# Antibody substitutions against a PRD domain-containing protein

The target is a PRD domain-containing protein from Bacilli.

Target sequence: MGQILPKEEAANIAFHIINAQNTVSLTNKGMDYAKLVGGVADIVKYELKIDFDIEGVHYQRFITHLKFFIQRYFDGKMINENDDGLFEQIAILYPKALAVAYKAKEYIEILYETKINKEEITYLTVHINRLMSNNNIHDEEINDNKK

Starting antibody Fv, with heavy (HC) and light (LC) chains each numbered sequentially: VH: QVQLPESGPRLVKPSETLSLTCSVSGESVSSSYYEWTWIRQHPGKGLEWIGNIYGSDKTDYSPSLKTRLTISIDTSKNQFYLRLNSATAADTAVYYCARRALGLEIPLLGNNDGDVWGQGTTVTVSS VL: DIVMTQSPLSLPVTPGEPASISCRSSQSYVDDDLSPTVDWYLQKPGQSPQLLIYLDFDRASGVPDRFSGSGSGTYFTLKISRVEAEDVGVYYCMQSLHSPRTFGQGTKVEIK

In silico complex, binder last:
């Protein structure tokens, strides 16, 4: 019972660390995009309980897509189709990856004012799901496989 | 299938405006999942990026061309355009338009995740 | 502008053997910015460029698995595990993350 909280505590700790760092950055200088990418990657690692091979191609591919997401977010070039259809399909198909993507969304939006739209959440969800699949993490857990 | 034929005058006089059209079929030019791109290749040389336009009509231009360059979209005709003012002989090249992926690999879209390029059109700037 | 420097500029190959092309980005980015990403293109004689690899690692649809990309930081590599005659042409890397997008000089691959 009492051991079900570590992920919330880790997310809160990451939030406080990043918030303090970005408060200094926002008041004095431009963005530290590399630190933001690292913060999101840490949230994903924590929520998925994965010890990634940081030199492996799967982790590096995820980081590369995350770089593109961060670049679009700050450049004001977010994907925008004015259509929720794909997001709704992704929410049905990849609920665990979507939950992780929302943690990343909350983290970024606490630090910055611009809201992340559903199309960009769909983008994140797809790439988190790809990372999960490459690490044999699905909506199936070990207990579900034994049913 | 997505296709991107280029069209426009093949000969442009110096100081005039180089104008090209990319006609997009098989996909909406207003899609923001892609960069809509102009690239050129000078005779016997490599590729040079000219600029992008996004479905929201935001643009991103090569700094060396920016003061002469306009890229625009017409969603009703499903086309995007290149205008390069004050043409010189240095603008002689094969011009390509392209749809470039933004790293989206979403099978649910049914889209090809790779680039699509036009066949290229040669533009000569000469008196 | 990030300058992309390809090596070699000319690569004669024997079919069946491996080939490797490198691309190095200049060090014009700042420490708190993102390191560049690379796309790889092949332009076969008389044709438009075609995408082989995007975002350092990912093969484009329809590209054979003998093509692979790798790299990080400022150094990127395209490998062909077993060259085939149809692989001749000019290979370009392109820096794809930062504005402006910039191409390498090209590597001409031809049969010995």
């Amino acid at each position: 019972m009492g051991q079900i909280l570590p992920k919330e505590e880790a997310a809160n700790i990451a939030f406080h660390i990043i918030n303090a760092q970005n408060t200094v950055s926002l008041t004095n200088k431009g963005m530290d995009y590399a630190k933001l990418v690292g913060g999101v990657a840490d949230i994903v690692k924590y929520e998925l309980k994965i010890d990634f091979d940081i030199e492996g191609v799967h982790y590096q591919r995820f980081i590369t897509h995350l770089k593109f997401f961060i670049q679009r977010y700050f450049d004001g070039k977010m994907i925008n189709e004015n259509d929720d259809g794909l997001f709704e399909q992704i929410a049905i198909l990849y609920p665990k990856a979507l939950a992780v993507a929302y943690k990343a969304k909350e983290y970024i939006e606490i630090l910055y004012e611009t809201k992340i739209n559903k199309e960009e959440i769909t983008y994140l969800t797809v790439h988190i799901n790809r990372l999960m699949s490459n690490n044999n993490i699905h909506d199936e857990e070990i207990n579900d496989n034994k049913k | 299938q997505v296709q991107l034929p280029e069209s426009g005058p093949r000969l442009v006089k110096p100081s005039e405006t180089l104008s090209l059209t990319c006609s997009v079929s098989g996909e909406s030019v207003s899609s923001s999942y892609y960069e809509w791109t102009w690239i050129r290749q000078h005779p016997g040389k490599g590729l040079e990026w000219i600029g992008n336009i996004y479905g929201s009509d935001k643009t991103d231009y090569s700094p060396s061309l920016k003061t002469r360059l306009t890229i625009s979209i017409d969603t009703s005709k499903n086309q995007f355009y290149l205008r390069l003012n004050s043409a010189t002989a240095a603008d002689t090249a094969v011009y390509y338009c392209a749809r470039r992926a933004l790293g989206l690999e979403i099978p649910l879209l049914g889209n090809n995740d790779g680039d699509v390029w036009g066949q290229g059109t040669t533009v000569t700037v000469s008196s | 502008d990030i300058v992309m420097t390809q090596s070699p500029l000319s690569l004669p190959v024997t079919p069946g053997e491996p080939a490797s092309i490198s691309c190095r980005s200049s060090q014009s980015y700042v420490d708190d910015d993102l390191s560049p990403t690379v796309d790889w293109y092949l332009q076969k004689p008389g044709q438009s460029p075609q995408l082989l690899i995007y975002l350092d690692f990912d093969r484009a649809s329809g590209v054979p698995d003998r093509f692979s990309g790798s790299g990080s930081g400022t150094y990127f590599t395209l490998k062909i595990s077993r060259v085939e005659a149809e692989d001749v042409g000019v290979y370009y890397c392109m820096q794809s993350l930062h504005s402006p997008r910039t191409f390498g000089q090209g590597t001409k691959v031809e049969i010995k």

All structures and binding effects described here are computed, not measured.

## CDR-L3, CDR-H1 and neighbouring loops

LC Arg101, in CDR-L3, makes no steady target contact. What does LC Arg101Pro do?

Prediction: The variant ranks better and becomes the template, the design that receives further substitutions. Pro101 makes no steady contact either, but HC Glu35 gains a salt bridge to target Lys77, and HC Tyr54 a hydrogen bond to the target's Met78 backbone. Proline may act indirectly by stiffening its loop.

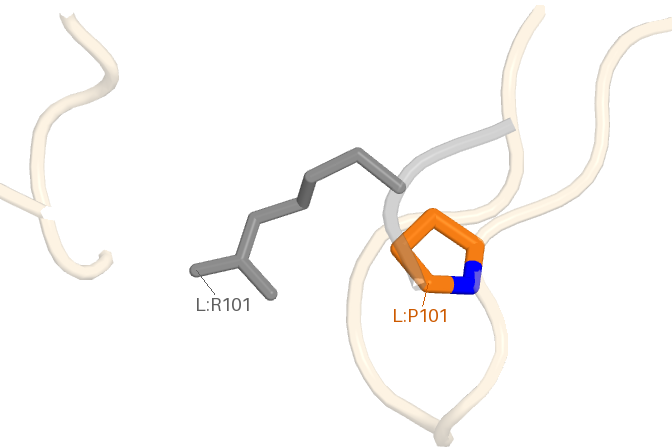
LC Arg101Pro, with no target residue near enough to draw; close-ups show old side chains in gray, new ones in orange and target residues in blue. In every panel, a dashed line is a polar contact in that particular model; the description keeps to bonds found in a majority of the models.

HC Ser32 hydrogen-bonds to target Asn80 and Glu81, HC Tyr33 packs against Ile79 and Glu81, and LC Asp33 touches Ala34. How do HC Ser32Thr, HC Tyr33Ser and LC Asp33Gly fare together?

Prediction: They rank worse. Thr32 keeps only the Asn80 backbone bond, Ser33 trades its packing for a bond to Glu81, and Gly33 merely grazes the target. Lost packing is a plausible cause.

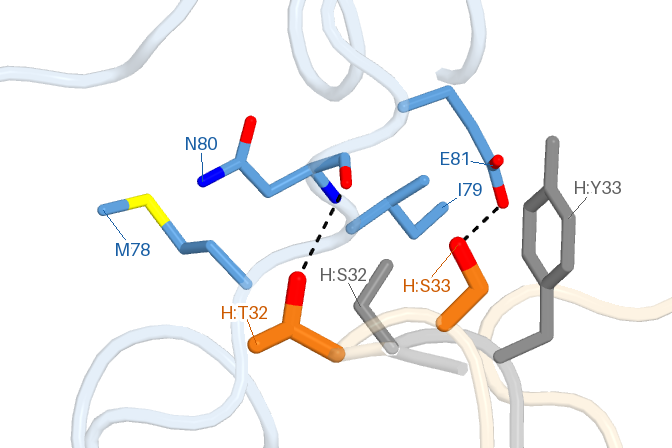
HC Ser32Thr and Tyr33Ser beside target Met78, Ile79, Asn80 and Glu81.

HC Gly55 (CDR-H2), HC Asp115 (CDR-H3) and LC Pro101 all lack steady target contacts. What follows from HC Gly55Asn, HC Asp115Gly and LC Pro101Arg?

Prediction: Binding is predicted to weaken. None of the new residues engages the target, so contacts explain little, though the variant does undo the earlier helpful proline.

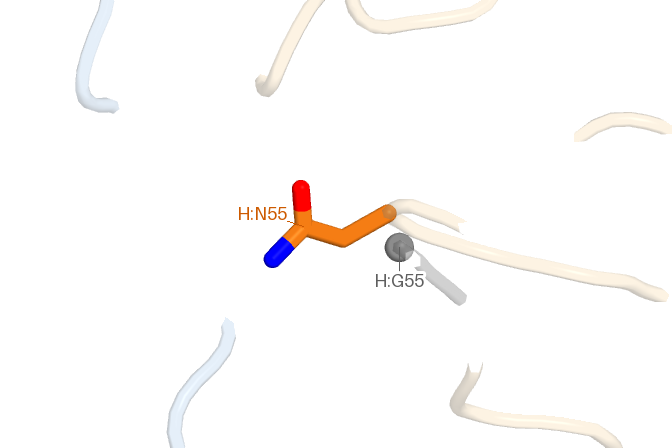
HC Gly55Asn, with no target residue near enough to draw.

## Around CDR-H3

In CDR-H2, HC Tyr54 hydrogen-bonds to the backbone of target Lys77 and Met78, and HC Lys58 rests against Gly76 and Lys77. In CDR-H3, HC Glu105 forms a salt bridge with Arg130 and hydrogen bonds with His65 and Tyr123. What about HC Tyr54Gly, Lys58Arg and Glu105Ser?

Prediction: This variant ranks far worse. Arg58 still meets Lys77, but Gly54 loses its contacts and Ser105 only brushes Tyr123. The missing hydrogen bonds and charge pairing could both contribute.

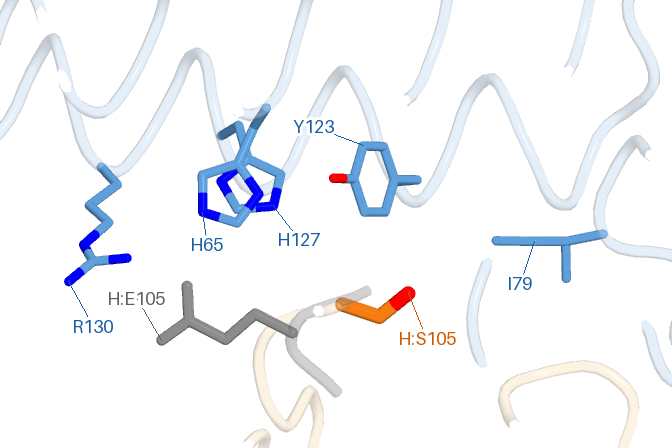
HC Glu105Ser near target His65, Tyr123, His127 and Arg130.

HC Ile106 packs against target Tyr123. Does the larger ring of HC Ile106Phe matter?

Prediction: The ranking is about the same, and the template stays. Phe106 lies against Val126 instead, apparently exchanging one hydrophobic contact for another.

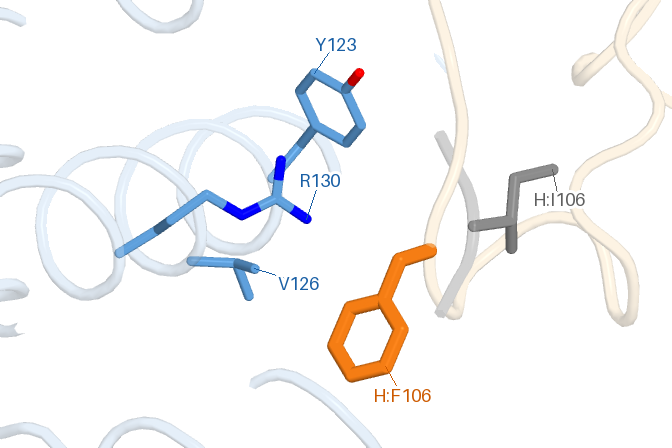
HC Ile106Phe beside target Tyr123, Val126 and Arg130.

HC Ser31 grazes target Glu81, HC Tyr33 covers Ile79 and Glu81, and HC Leu104 nestles among Arg72, Ile79 and Tyr123. What happens with HC Ser31Arg, Tyr33Glu and Leu104Val?

Prediction: The combination is predicted to impair binding greatly. Arg31 still only grazes Glu81, Glu33 puts a negative charge next to it, and the shorter Val104 reaches only Ile79. Repulsion and poorer packing probably add up.

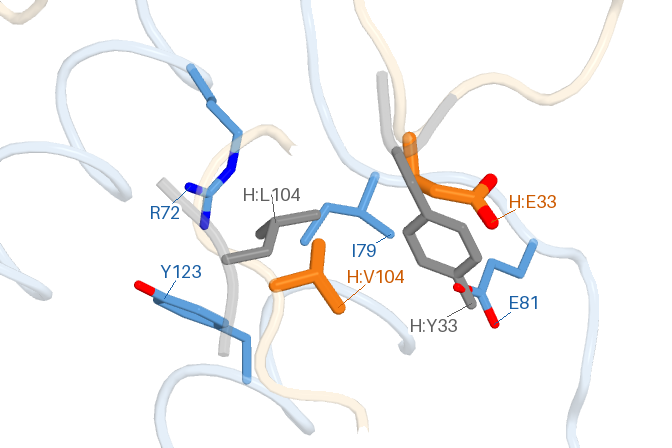
HC Leu104Val and Tyr33Glu with target Arg72, Ile79, Glu81 and Tyr123.

HC Leu109 has no steady target contact in the template. What does HC Leu109Ile change?

Prediction: Essentially nothing in the ranking, so it is not kept. Ile109 also stays clear of the target, which may explain why the different branching is tolerated.

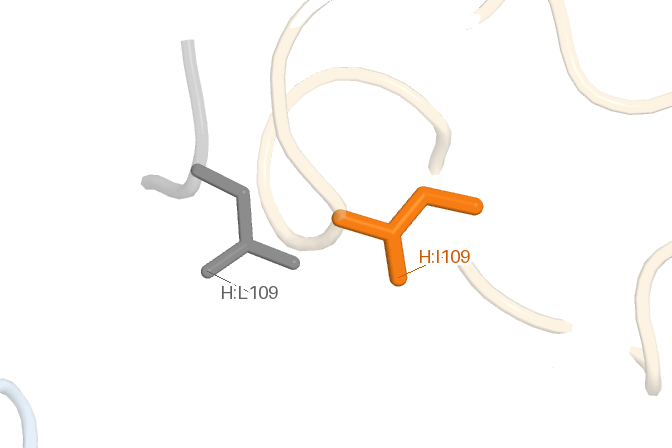
HC Leu109Ile, with the old binder laid onto the new pose and no target residue near enough to draw.

In CDR-L2, LC Leu55 packs against target Thr64 and Phe68, while HC Ile106 meets Tyr123 and HC Leu109 has no steady partner. How do HC Ile106Phe, HC Leu109Ala and LC Leu55Ile combine?

Prediction: They rank far worse. Phe106 spreads over Thr122, Tyr123 and Val126, Ala109 skims Leu86, and Ile55 exchanges Phe68 for His65. The salt bridge from HC Glu35 also disappears. Since Phe106 alone is neutral, suspicion falls on the other substitutions or their combination.

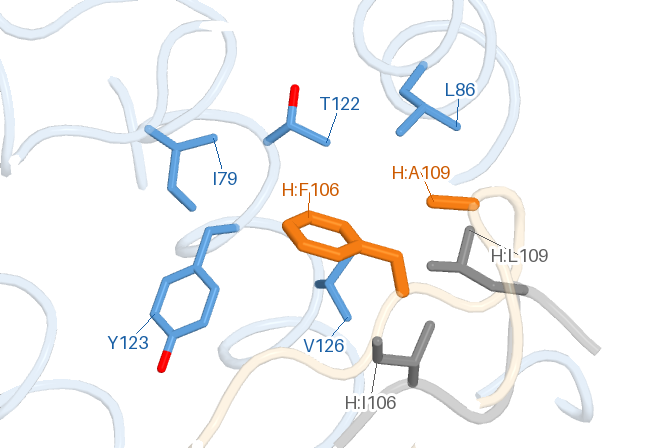
HC Ile106Phe and Leu109Ala near target Leu86, Thr122, Tyr123 and Val126, with the old binder laid onto the new pose.

## Contacts with the Lys77 loop and Arg130

HC Ser32 bonds to target Asn80 and Glu81, HC Leu102 contacts Arg72 and Lys77, and LC Leu55 touches Thr64 and Phe68. What comes of HC Ser32Arg, HC Leu102Ile and LC Leu55Ile?

Prediction: The variant ranks worse. The pose shifts, and Arg32 forms salt bridges with Asp84 and Glu119 in place of serine's hydrogen bonds. Ile102 loses a backbone bond to Arg72, and Ile55 again leaves Phe68. The new charge pairs apparently cannot offset the disturbed fit.

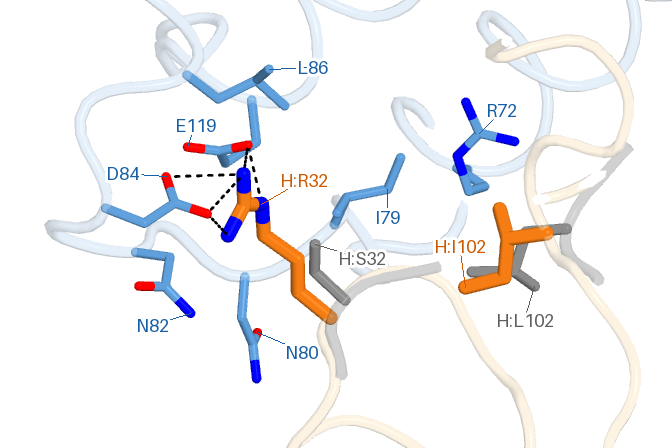
HC Ser32Arg and Leu102Ile near target Arg72, Ile79, Asp84 and Glu119, with the old binder laid onto the new pose.

HC Tyr54 holds the target backbone at Lys77 and Met78. In CDR-L1, LC Asp31 skims Gly30 and LC Thr37 meets Phe68. How do HC Tyr54Asn, LC Asp31Ser and LC Thr37Val compare?

Prediction: Weaker binding is expected. Val37 adds packing against Thr64, but Ser31 has no steady contact and Asn54 hardly reaches Lys77. Asparagine may be too short to make tyrosine's hydrogen bonds.

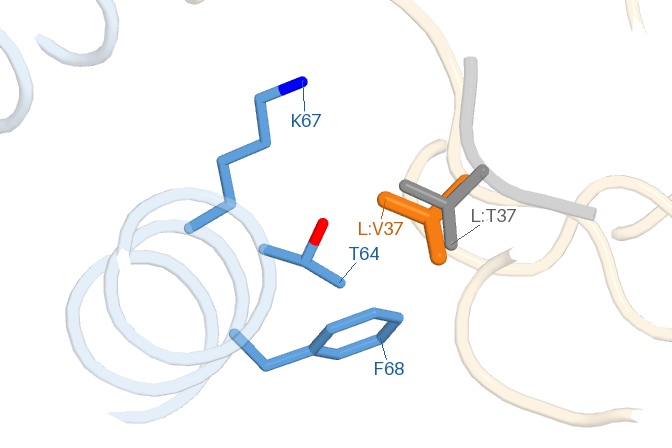
LC Thr37Val beside target Thr64, Lys67 and Phe68.

HC Ser31 and Ser32 face target Glu81, the latter hydrogen-bonding to it, and HC Glu105 pairs with Arg130. What is the effect of HC Ser31Asp, Ser32Gly and Glu105Asp?

Prediction: Together they rank worse. Asp31 makes no steady contact, and Gly32 loses the hydrogen bonds. Asp105 bonds to His127 through its backbone but misses Arg130, suggesting that length matters as well as charge.

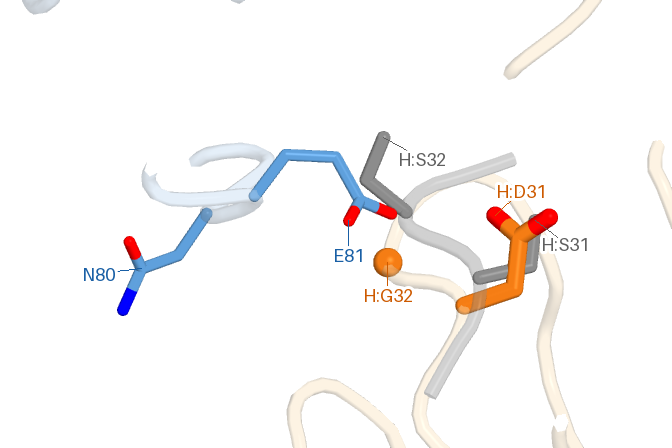
HC Ser32Gly and Ser31Asp near target Asn80 and Glu81, with the old binder laid onto the new pose.

HC Glu105 contacts target His65, Tyr123 and Arg130. What does HC Glu105Leu do alone?

Prediction: It ranks far worse. The complex cannot be modelled with confidence, so new contacts are unknown. Leucine can neither pair with arginine nor hydrogen-bond through its side chain, which likely explains the drop.

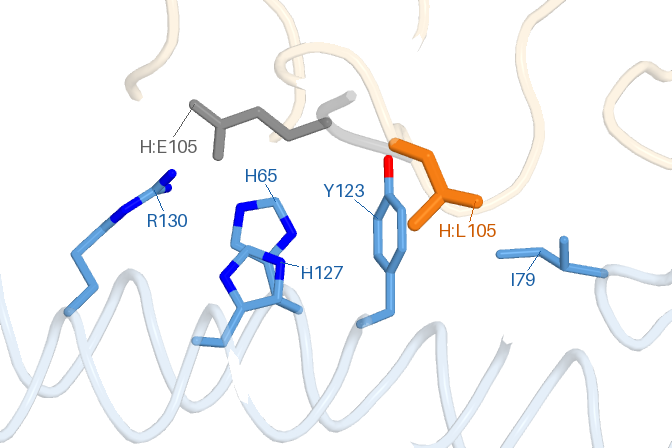
HC Glu105Leu near target His65, His127 and Arg130, with the variant laid onto the earlier design's pose.

HC Tyr54 bonds to target Lys77 and Met78, while HC Ser31 and LC Asp31 lightly touch Glu81 and Gly30, respectively. What about HC Ser31Arg, HC Tyr54Ser and LC Asp31Thr?

Prediction: The set is predicted to impair binding. The pose moves, Ser54 bonds to Asn80 through its backbone, and Arg31 and Thr31 make only glancing contacts. HC Ser32 also loses its packing. Tyrosine may help hold the loop in register.

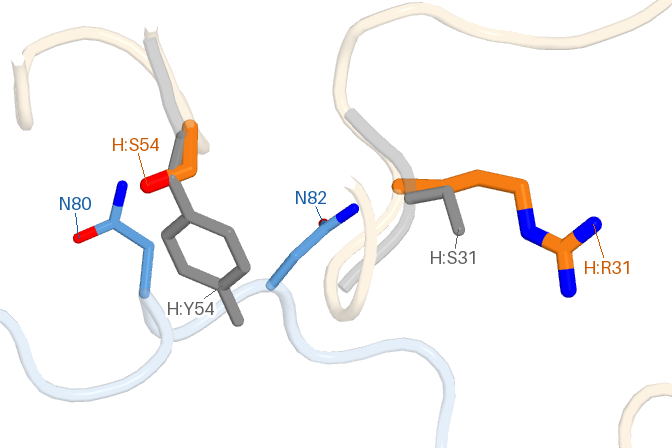
HC Tyr54Ser and Ser31Arg near target Asn80 and Asn82, with the old binder laid onto the new pose.

## CDR-H3 and the LC loops

LC Asp33 touches target Ala34, HC Ile106 meets Tyr123, and HC Leu109 has no steady contact. How do HC Ile106Phe, HC Leu109Ile and LC Asp33Leu fare?

Prediction: The variant ranks better and becomes the template. Neither new HC residue holds a steady contact, while LC Leu33 packs against Val37. Each HC substitution is neutral alone, so the likeliest cause is a nonpolar side chain replacing a charge beside a hydrophobic helix face.

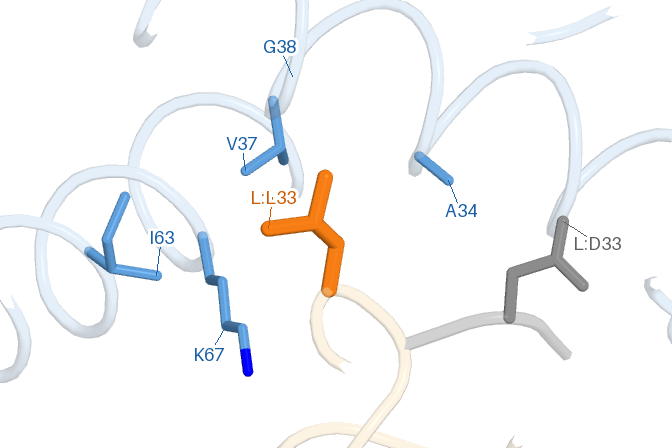
LC Asp33Leu near target Ala34, Val37, Gly38 and Ile63, with the old binder laid onto the new pose.

LC Leu33 now touches target Val37, LC Phe57 lies against Val57, Gln60, Arg61 and Thr64, and LC Ser96 grazes Phe68. What do LC Leu33Tyr, Phe57Tyr and Ser96Ile bring?

Prediction: They are predicted to improve binding and are kept. LC Tyr33 spans Val37, Gly38, Ala41 and Ile63, Ile96 packs against Phe68, and Tyr57 retains the old contacts except Thr64. Fuller hydrophobic coverage probably helps, though no substitution is isolated.

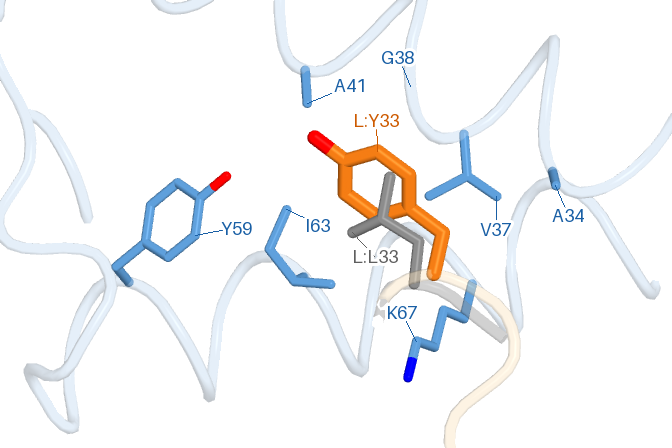
LC Leu33Tyr near target Val37, Gly38, Ala41 and Ile63, with the old binder laid onto the new pose.

## What this target wants

This last template is the best design, ranking far better than the start with a confidently predicted interface. It carries HC Ile106Phe and Leu109Ile, plus LC Asp33Tyr, Phe57Tyr, Ser96Ile and Arg101Pro.

Final sequence: VH: QVQLPESGPRLVKPSETLSLTCSVSGESVSSSYYEWTWIRQHPGKGLEWIGNIYGSDKTDYSPSLKTRLTISIDTSKNQFYLRLNSATAADTAVYYCARRALGLEFPLIGNNDGDVWGQGTTVTVSS VL: DIVMTQSPLSLPVTPGEPASISCRSSQSYVDDYLSPTVDWYLQKPGQSPQLLIYLDYDRASGVPDRFSGSGSGTYFTLKISRVEAEDVGVYYCMQILHSPPTFGQGTKVEIK

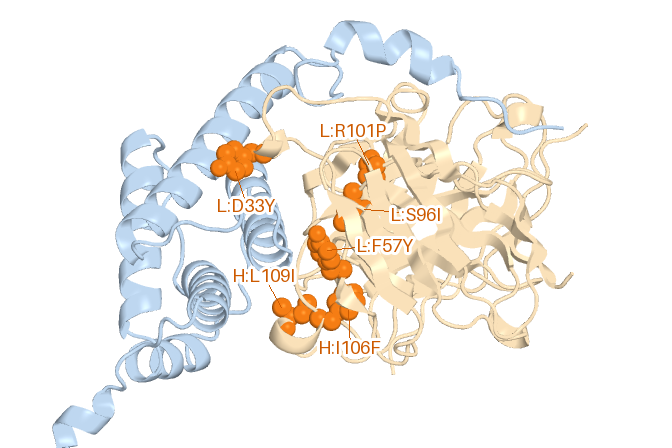
The whole final complex, with the target pale blue, the binder pale orange and side chains that differ from the start as orange spheres.

The predictions favor glutamate at HC 105, long enough to reach target Arg130. Along the target loop from Lys77 to Glu81, they favor HC Ser32 and Tyr54 for hydrogen bonds, HC Tyr33 and Leu104 for packing, and HC Glu35 opposite Lys77. On the helices, they favor a large uncharged residue at LC 33 against target Val37, and hydrophobic LC Leu55 and Ile96 against Phe68. Proline suits LC 101, apparently indirectly. Much of this evidence comes from combined substitutions.

The predictions argue against shortening or neutralizing HC Glu105, shrinking HC Tyr33 or Tyr54, replacing HC Ser32, and placing negative charge beside target Glu81.